Designing a minibinder for an HMA domain

The target, an HMA domain-containing protein: MKQIVTLENISCQNCVKHVTNHFQTLKGVSDVQIDLDTKVATVTTDHTYSAEDYQAALAKTIYKVVNVA

The starting binder, 76 residues long: SMMRIIRILRRAVEEKSGEELQSIVAEASEDLREMARRSRRLRRLIRRLKRAGEQGDKRAMRRLLRRIRRVAKEES

This is the structural model for those sequences.
Amino acid sequence: MKQIVTLENISCQNCVKHVTNHFQTLKGVSDVQIDLDTKVATVTTDHTYSAEDYQAALAKTIYKVVNVA
Amino acid sequence: SMMRIIRILRRAVEEKSGEELQSIVAEASEDLREMARRSRRLRRLIRRLKRAGEQGDKRAMRRLLRRIRRVAKEES
């Protein structure tokens, strides 16, 4: 299944790499694709995570989760 | 934008410490350096910021972030 995660504070390709790595630490996540222009991450996962779960994966970063759909 | 990241980092230096601050500064410095790829002045200051973060030197981080903000405004 796919979850759509809207992010803030991502402005460059290093940001995309960092968020991708952090989200992939979540159990069951198999793919993360981030569109830098829209700041939307499409997360392919076999487990439904909350916005709080995604934010916790970014806890020691400047990146913010705005919404999960 | 670079200015937003600079603002976030200045707040983090005031509000955070230890490993949390070191992690934030290390990762954000990489972001800033990529964004400053066309400015040797900014890249040198950002490298110094990264080192100050590794050392936990808040006074240096404050000073460097102020200089980075000023140079970024001049070049924008």
């Amino acid at each position: 299944m796919k979850q759509i995660v809207t992010l803030e504070n991502i402005s460059c390709q290093n940001c995309v790499k960092h968020v991708t790595n952090h989200f992939q630490t979540l159990k069951g996540v198999s793919d993360v694709q981030i569109d830098l222009d829209t700041k939307v991450a499409t997360v392919t996962t076999d487990h439904t995570y909350s916005a709080e779960d995604y934010q916790a994966a970014l806890a020691k970063t400047i990146y913010k989760v705005v919404n999960v759909a | 934008s670079m200015m937003r990241i600079i603002r976030i980092l200045r707040r983090a230096v005031e509000e955070k410490s230890g490993e949390e601050l070191q992690s934030i500064v290390a990762e954000a410095s990489e972001d800033l350096r990529e964004m400053a790829r066309r400015s040797r002045r900014l890249r040198r200051l950002i490298r110094r910021l990264k080192r100050a973060g590794e050392q936990g030197d808040k006074r240096a981080m404050r000073r460097l972030l102020r200089r980075i903000r000023r140079v970024a405004k001049e070049e924008s």

The site on the target has three parts: E8, on a strand, with loop residues N9, S11 and C12; a helical face carrying Q13, N14, C15, K17, H18 and H22; and a loop from A59 to Y63. The binder's first helix reaches the target's E8, N9 and I62, while its second runs from the target's K60, past the two histidines, to C12.

All structures and binding effects here come from a computer model's assessment of the interface, and none is measured. Each step alters the best design so far, the incumbent, and is compared with it.

1. What does A26I do in the binder's second helix? It scores above the starting design and becomes the incumbent. Neither alanine nor isoleucine keeps up any contact with the target, although the binder's S23 now rests against the target's K60. The larger side chain may act indirectly, by adjusting how the helix sits.

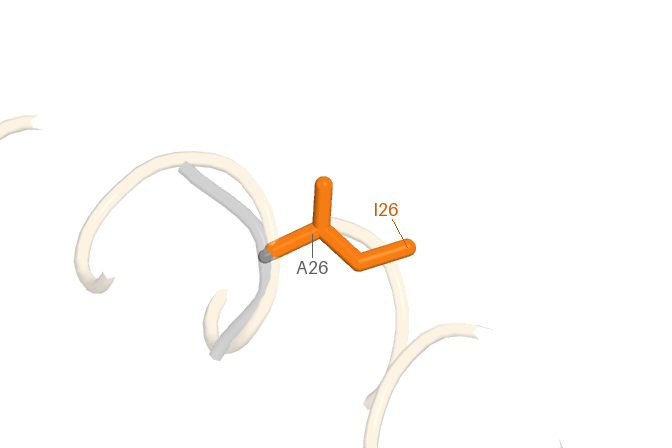
A26I is shown with no target residue near enough to draw; in the close-ups, old side chains are gray, new ones orange and target residues blue. The close-ups each come from a single predicted structure, whose polar contacts are dashed; the text goes by what most predictions agree on, which may be fewer bonds.

2. How does S23E+D31A fare? It scores far below the incumbent, and the model cannot place the binder with confidence. Binder S23 lies against the target's K60, while binder D31 sits on the target's C12 and C15 and hydrogen-bonds to Y63. Alanine cannot make that bond, but this pair alone cannot tell us which change matters.

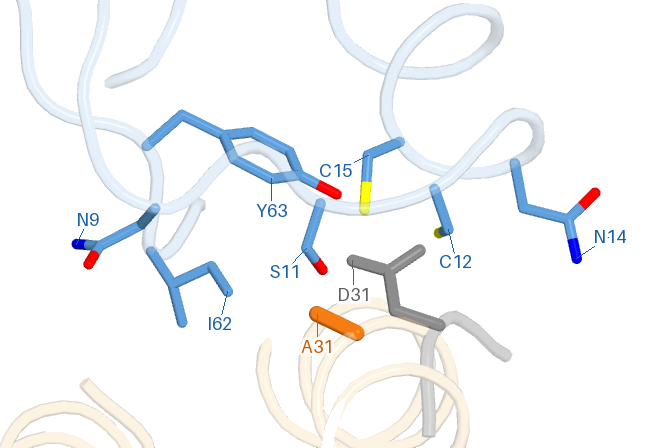
D31A is shown with the target's C12, C15, Y63 and their neighbours.

3. What happens with E19H+E34K, at opposite ends of the second helix's contact surface? The pair scores far below, with no dependable binding arrangement. In the incumbent, E19 forms a salt bridge with the target's K60, and E34 lies along the target's C12 and Q13, hydrogen-bonding to the backbone of Q13 and N14. Histidine lacks the negative charge, and lysine cannot accept hydrogen bonds from backbone NH groups, so either loss could be responsible.

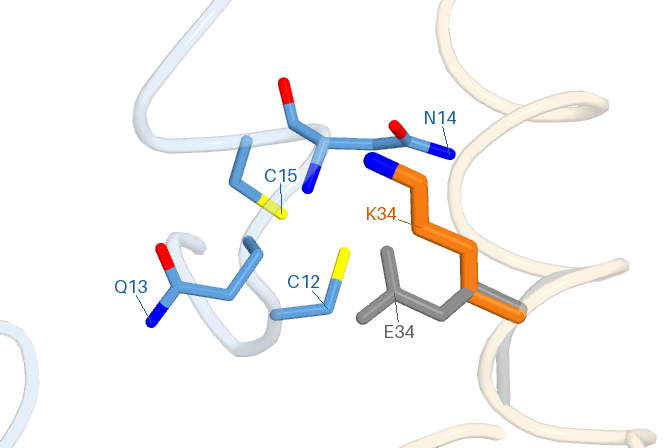
E34K is overlaid on the earlier design's pose, beside target residues C12 to C15.

4. And the chemically milder E30Q+E34D? This also scores far below the incumbent, its placement uncertain. Binder E30 leans on and hydrogen-bonds to the target's H18, and its backbone bonds to N14. Glutamine keeps the length there but loses the charge, while aspartate at 34 keeps the charge but is a carbon shorter. Charge, reach or both may matter.

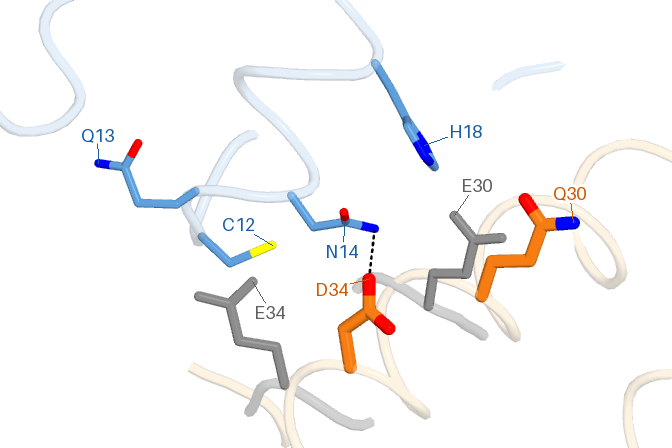
E30Q and E34D appear with the target's C12, Q13, N14 and H18.

5. What comes of S1G+R4Y+E19D+A28V? The variant scores far below and finds no convincing position. In the incumbent, S1 only grazes the target's S11, R4 hydrogen-bonds to its N9, E19 pairs with its K60, and A28 nestles against its I62. A shortened acid or a crowding valine could each do harm, but the four changes cannot be separated.

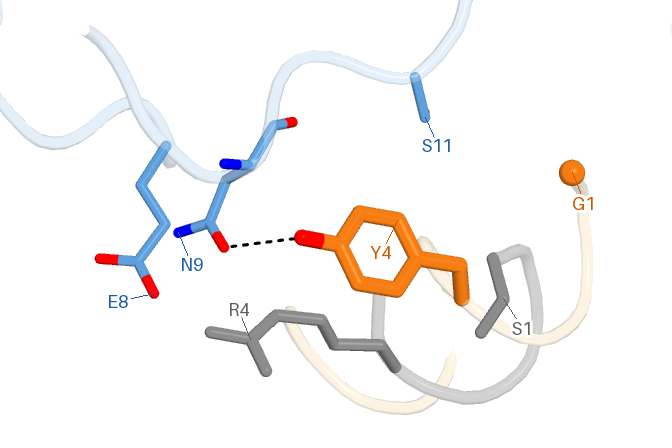
R4Y and S1G are shown near the target's E8, N9 and S11.

6. How does the binder respond to E20T? It scores far below the incumbent, and its docking becomes unreliable. Binder E20 merely brushes the target's A59 and K60, so the contacts do not explain a drop this large. Threonine is short, branched and poorly suited to helices, and may unsettle this stretch.

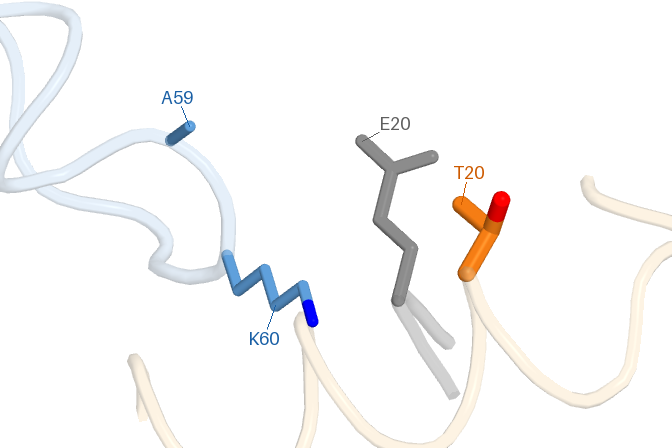
E20T is overlaid on the earlier design's pose, near the target's A59 and K60.

7. What does D31A do by itself? It scores far below, again without a trustworthy placement. This change is therefore enough to account for step 2. In this incumbent, the aspartate's fit against the target's C12 and C15, or its hydrogen bond to Y63, appears to help hold the binder in position.

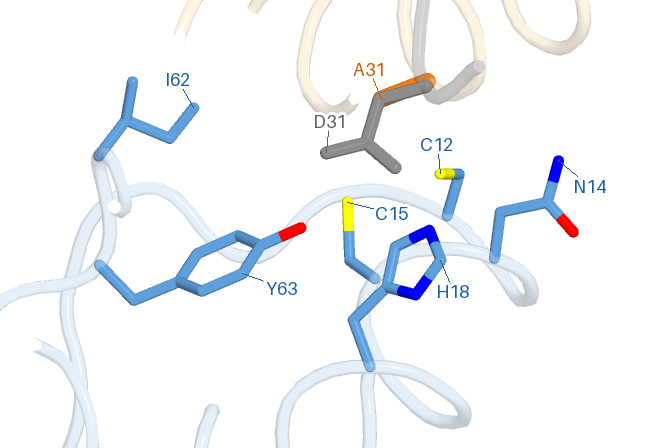
D31A is drawn among the target's C12, N14, C15, H18, I62 and Y63.

8. And S23E by itself? It scores level with the incumbent, which stays. Like serine, the glutamate lies against the target's K60, and it adds a salt bridge. That lysine already has a partner in the binder's E19, which may be why a second brings no predicted gain.

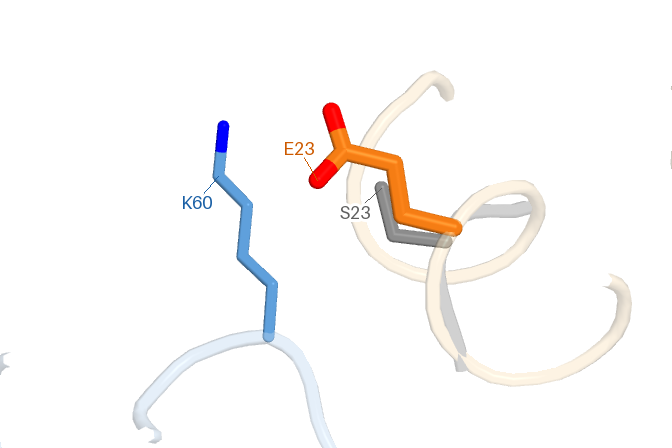
S23E is shown beside the target's K60.

9. Where does E27K+E34N land? It scores far below the incumbent, with no settled binding mode. Binder E27 rests on the target's H18 and hydrogen-bonds to H22, and a positive lysine is plausibly a poorer partner for those histidines. Asparagine at 34 meanwhile gives up both charge and reach toward the backbone of the target's Q13 and N14.

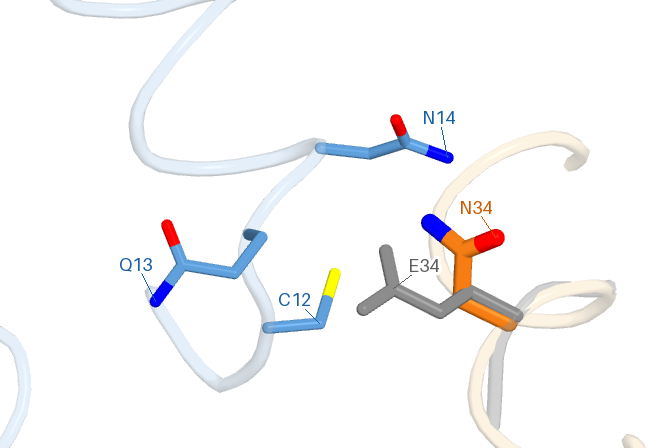
E34N is overlaid on the earlier design's pose, next to the target's C12, Q13 and N14.

10. What about I8V+E27S, which shortens a side chain on each contacting helix? The result scores far below, and the model is unsure where the binder belongs. Valine offers less hydrophobic surface than binder I8 does to the target's I62, and serine is probably too short to span H18 and H22 as E27 does. Neither effect is isolated.

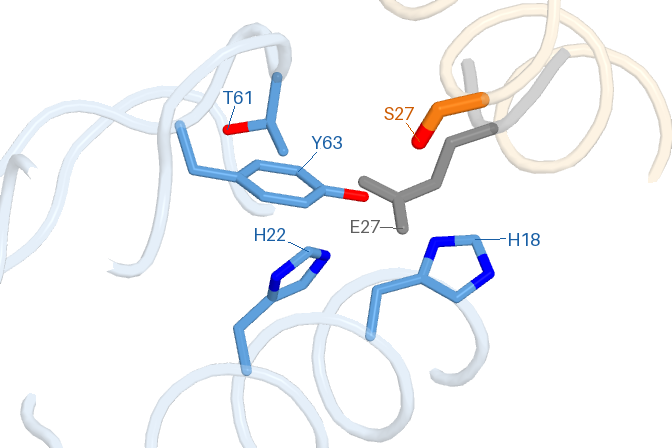
E27S appears with the target's H18, H22, T61 and Y63.

11. How does D31A+R33E compare? It scores above the incumbent, and both changes are carried forward. A31 only skims the target's C12, N14, C15, H18 and Y63, the hydrogen bond to Y63 is gone, and binder M35 loses its packing against the target's S11. Position 33 has no lasting target contact as either residue, yet R33E is all that distinguishes this variant from step 7. The contacts do not explain the reversal; altered charge along the helix is one possibility.

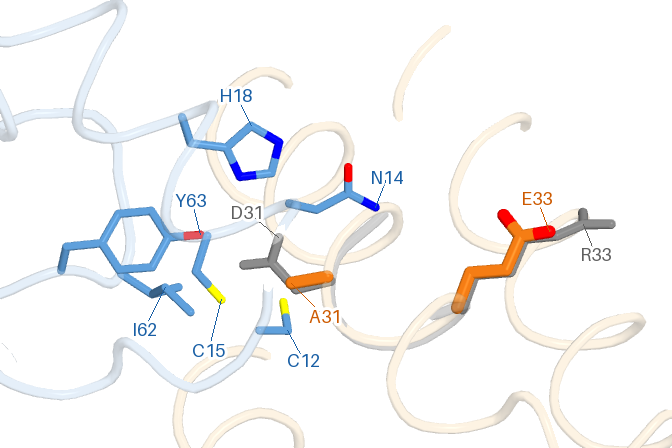
D31A and R33E are shown with the target's C12, N14, C15, H18, I62 and Y63.

12. What follows from S23R+A31K+E34M+M35A? The design scores far below the new incumbent and cannot be positioned reliably. Arginine replaces a serine that hydrogen-bonds to the backbone of the target's K60, bringing like charges together. Lysine adds bulk near the target's cysteines, methionine forfeits E34's hydrogen bonds, and alanine trims a side chain lightly touching the target's S11 and C12. Several of these could contribute.

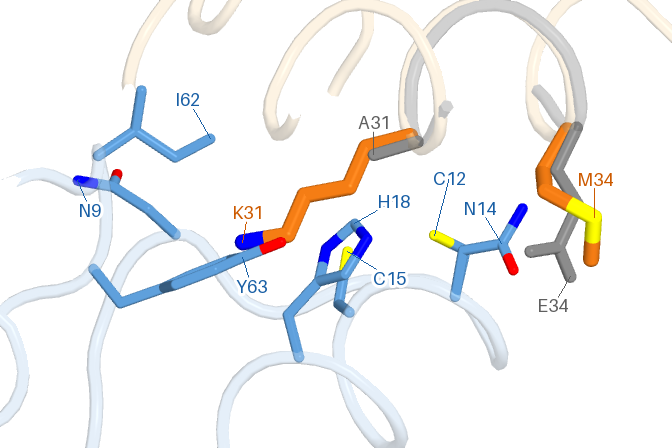
E34M and A31K are overlaid on the earlier design's pose, with target residues including C12, N14, H18 and Y63.

13. What is the effect of R4K+S23E? It scores below the incumbent. Binder K4 keeps the hydrogen bond to the target's N9 and adds a salt bridge to E8. E23 trades serine's bond to the backbone of the target's K60 for packing and a salt bridge with that lysine, while binder E19 loses its own bridge to it. The two acids may be competing, and new salt bridges evidently need not improve the prediction.

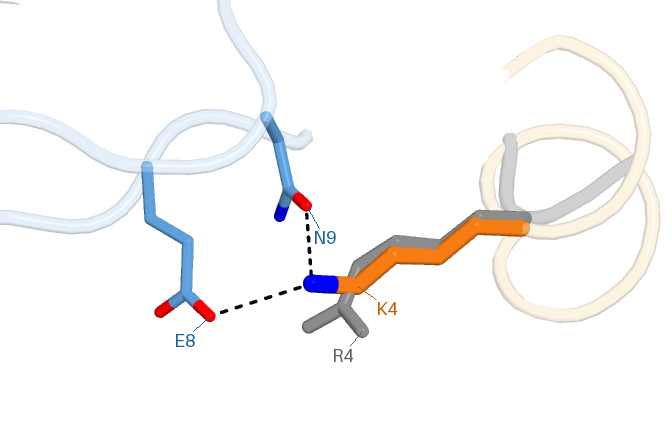
R4K is shown with the target's E8 and N9.

14. What does E19Y do alone? It scores far below, leaving the binder's position in doubt. Tyrosine cannot form the glutamate's salt bridge with the target's K60. With no other change involved, this is the clearest evidence that the pairing matters, though the ring's bulk may also count.

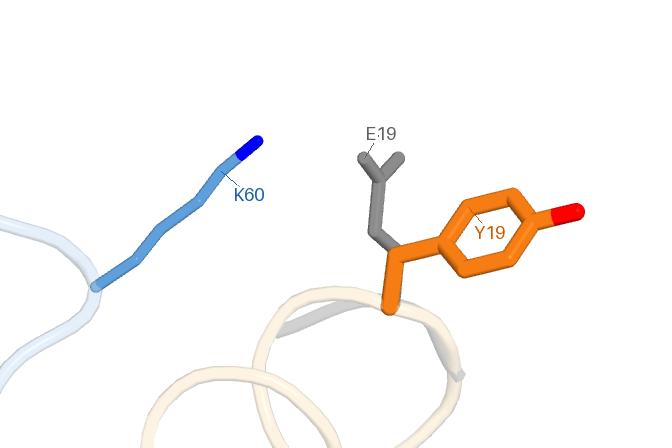
E19Y is drawn beside the target's K60.

15. Where does S23M+R66E stand? It scores about the same as the incumbent and is not kept. Methionine lies against the target's K60 in place of serine's hydrogen bond to its backbone, perhaps an even trade. Position 66, on the binder's fourth helix, has no sustained target contact before or after.

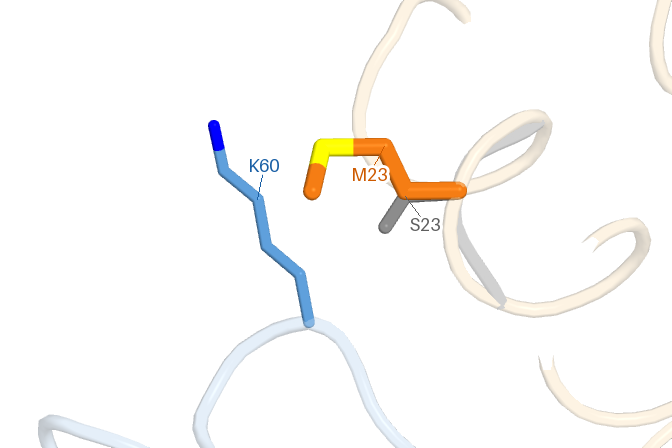
S23M appears next to the target's K60.

16. What do R4K+E20M+K58R+R69E do together? They score above the incumbent, and all four are kept. K4 again adds a salt bridge to the target's E8 while bonding to N9. Where E20 only brushed the target, M20 packs against K60, plausibly because a flexible, helix-friendly, nonpolar side chain suits the lysine's hydrocarbon stem. Binder positions 58 and 69, on the fourth helix, still make no regular target contact. No single change can be credited, and R4K also appears in the lower-scoring step 13.

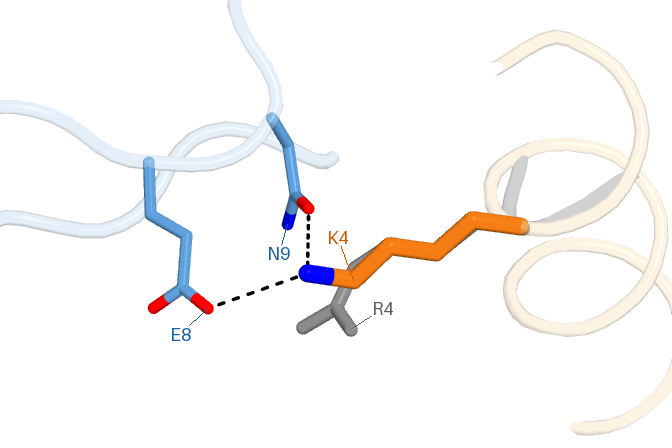
R4K is drawn alongside the target's E8 and N9.

17. What happens under E19R+M20F+E30Q+M35L? The variant scores far below the incumbent, with no credible docking. Arginine puts a positive charge where E19 pairs with the target's K60, and a rigid ring replaces M20 against the same lysine. E30's bond to the target's H18 and M35's packing on C12 are also at stake. The charge reversal is a likely cause, but it is not isolated.

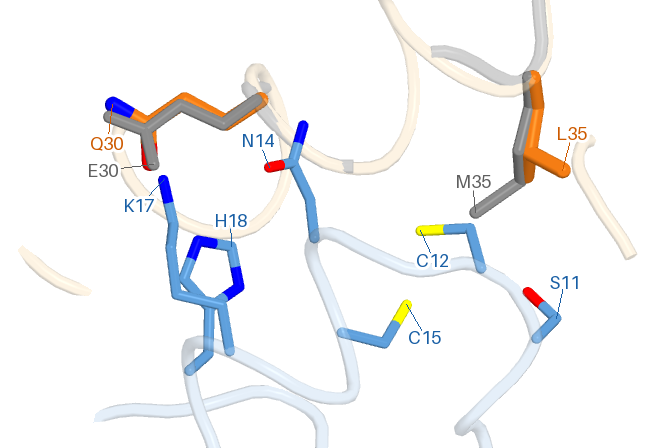
E30Q and M35L are overlaid on the earlier design's pose, with target residues including C12, N14 and H18.

18. How does E19K+E27A turn out? It scores far below, and the predicted arrangement is uncertain. Lysine at 19 would be expected to repel the target's K60, while alanine at 27 can neither cover H18 as glutamate does nor hydrogen-bond to H22. Both losses fit earlier steps, though their shares are unknown.

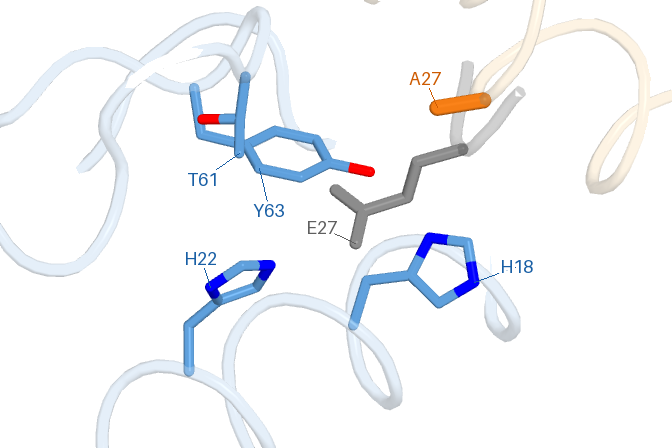
E27A is shown among the target's H18, H22, T61 and Y63.

19. And S23M+A31N? This pair scores far below the incumbent, without a secure placement. Binder S23 rests on the target's K60, and A31 lightly touches its C12, N14, C15, H18 and Y63. Since S23M is tolerated in step 15, suspicion falls on asparagine. The similarly sized aspartate fits there in earlier designs, however, so size alone is not the explanation.

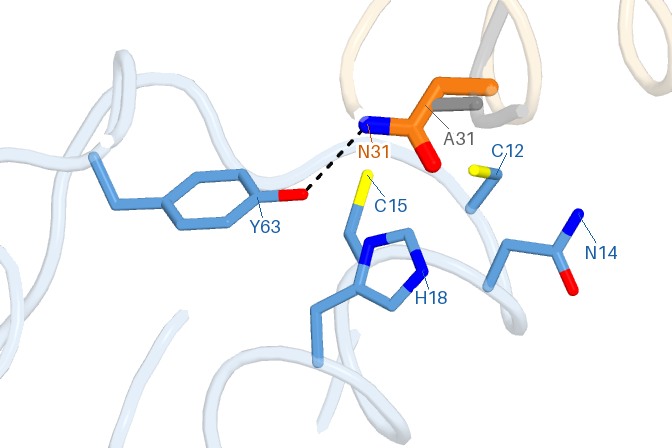
A31N appears with the target's C12, N14, C15, H18 and Y63.

The best design overall comes from step 16. It carries R4K+E20M+A26I+D31A+R33E+K58R+R69E, scores far above the start, and has a confidently predicted interface.

Its sequence: SMMKIIRILRRAVEEKSGEMLQSIVIEASEALEEMARRSRRLRRLIRRLKRAGEQGDRRAMRRLLRRIERVAKEES

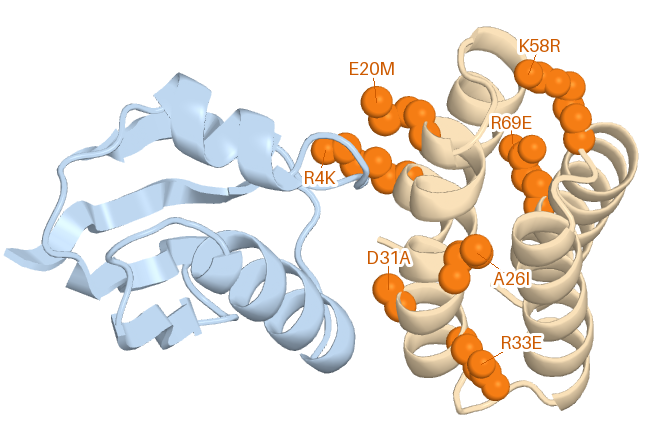
The final complex shows the target in pale blue, the binder in pale orange, and side chains that differ from the start as orange spheres.

What does this target want from a binder? The predictions favor a second helix with glutamates at 19, facing the target's K60; at 27 and 30, facing its histidines; and at 34, facing the backbone of Q13 and N14. The case is firmest at 19, since the other three are only ever changed in combination.

Around these, the favored design sets I5, I8 and A28 against the target's I62, I24 against K60 and T61, M20 against K60, and M35 against C12. A positive side chain at 4 reaches the target's E8 and N9. Position 23 can take serine, glutamate or methionine, depending on the other changes, but shows no gain from either replacement. Away from direct contact, isoleucine at 26 helps, and glutamate at 33 makes alanine at 31 favorable.

The predictions argue against removing, shortening or reversing the four interface glutamates, against threonine at 20, and against alanine at 31 while arginine remains at 33. Lysine and asparagine at 31 are also suspect, though neither is tried alone.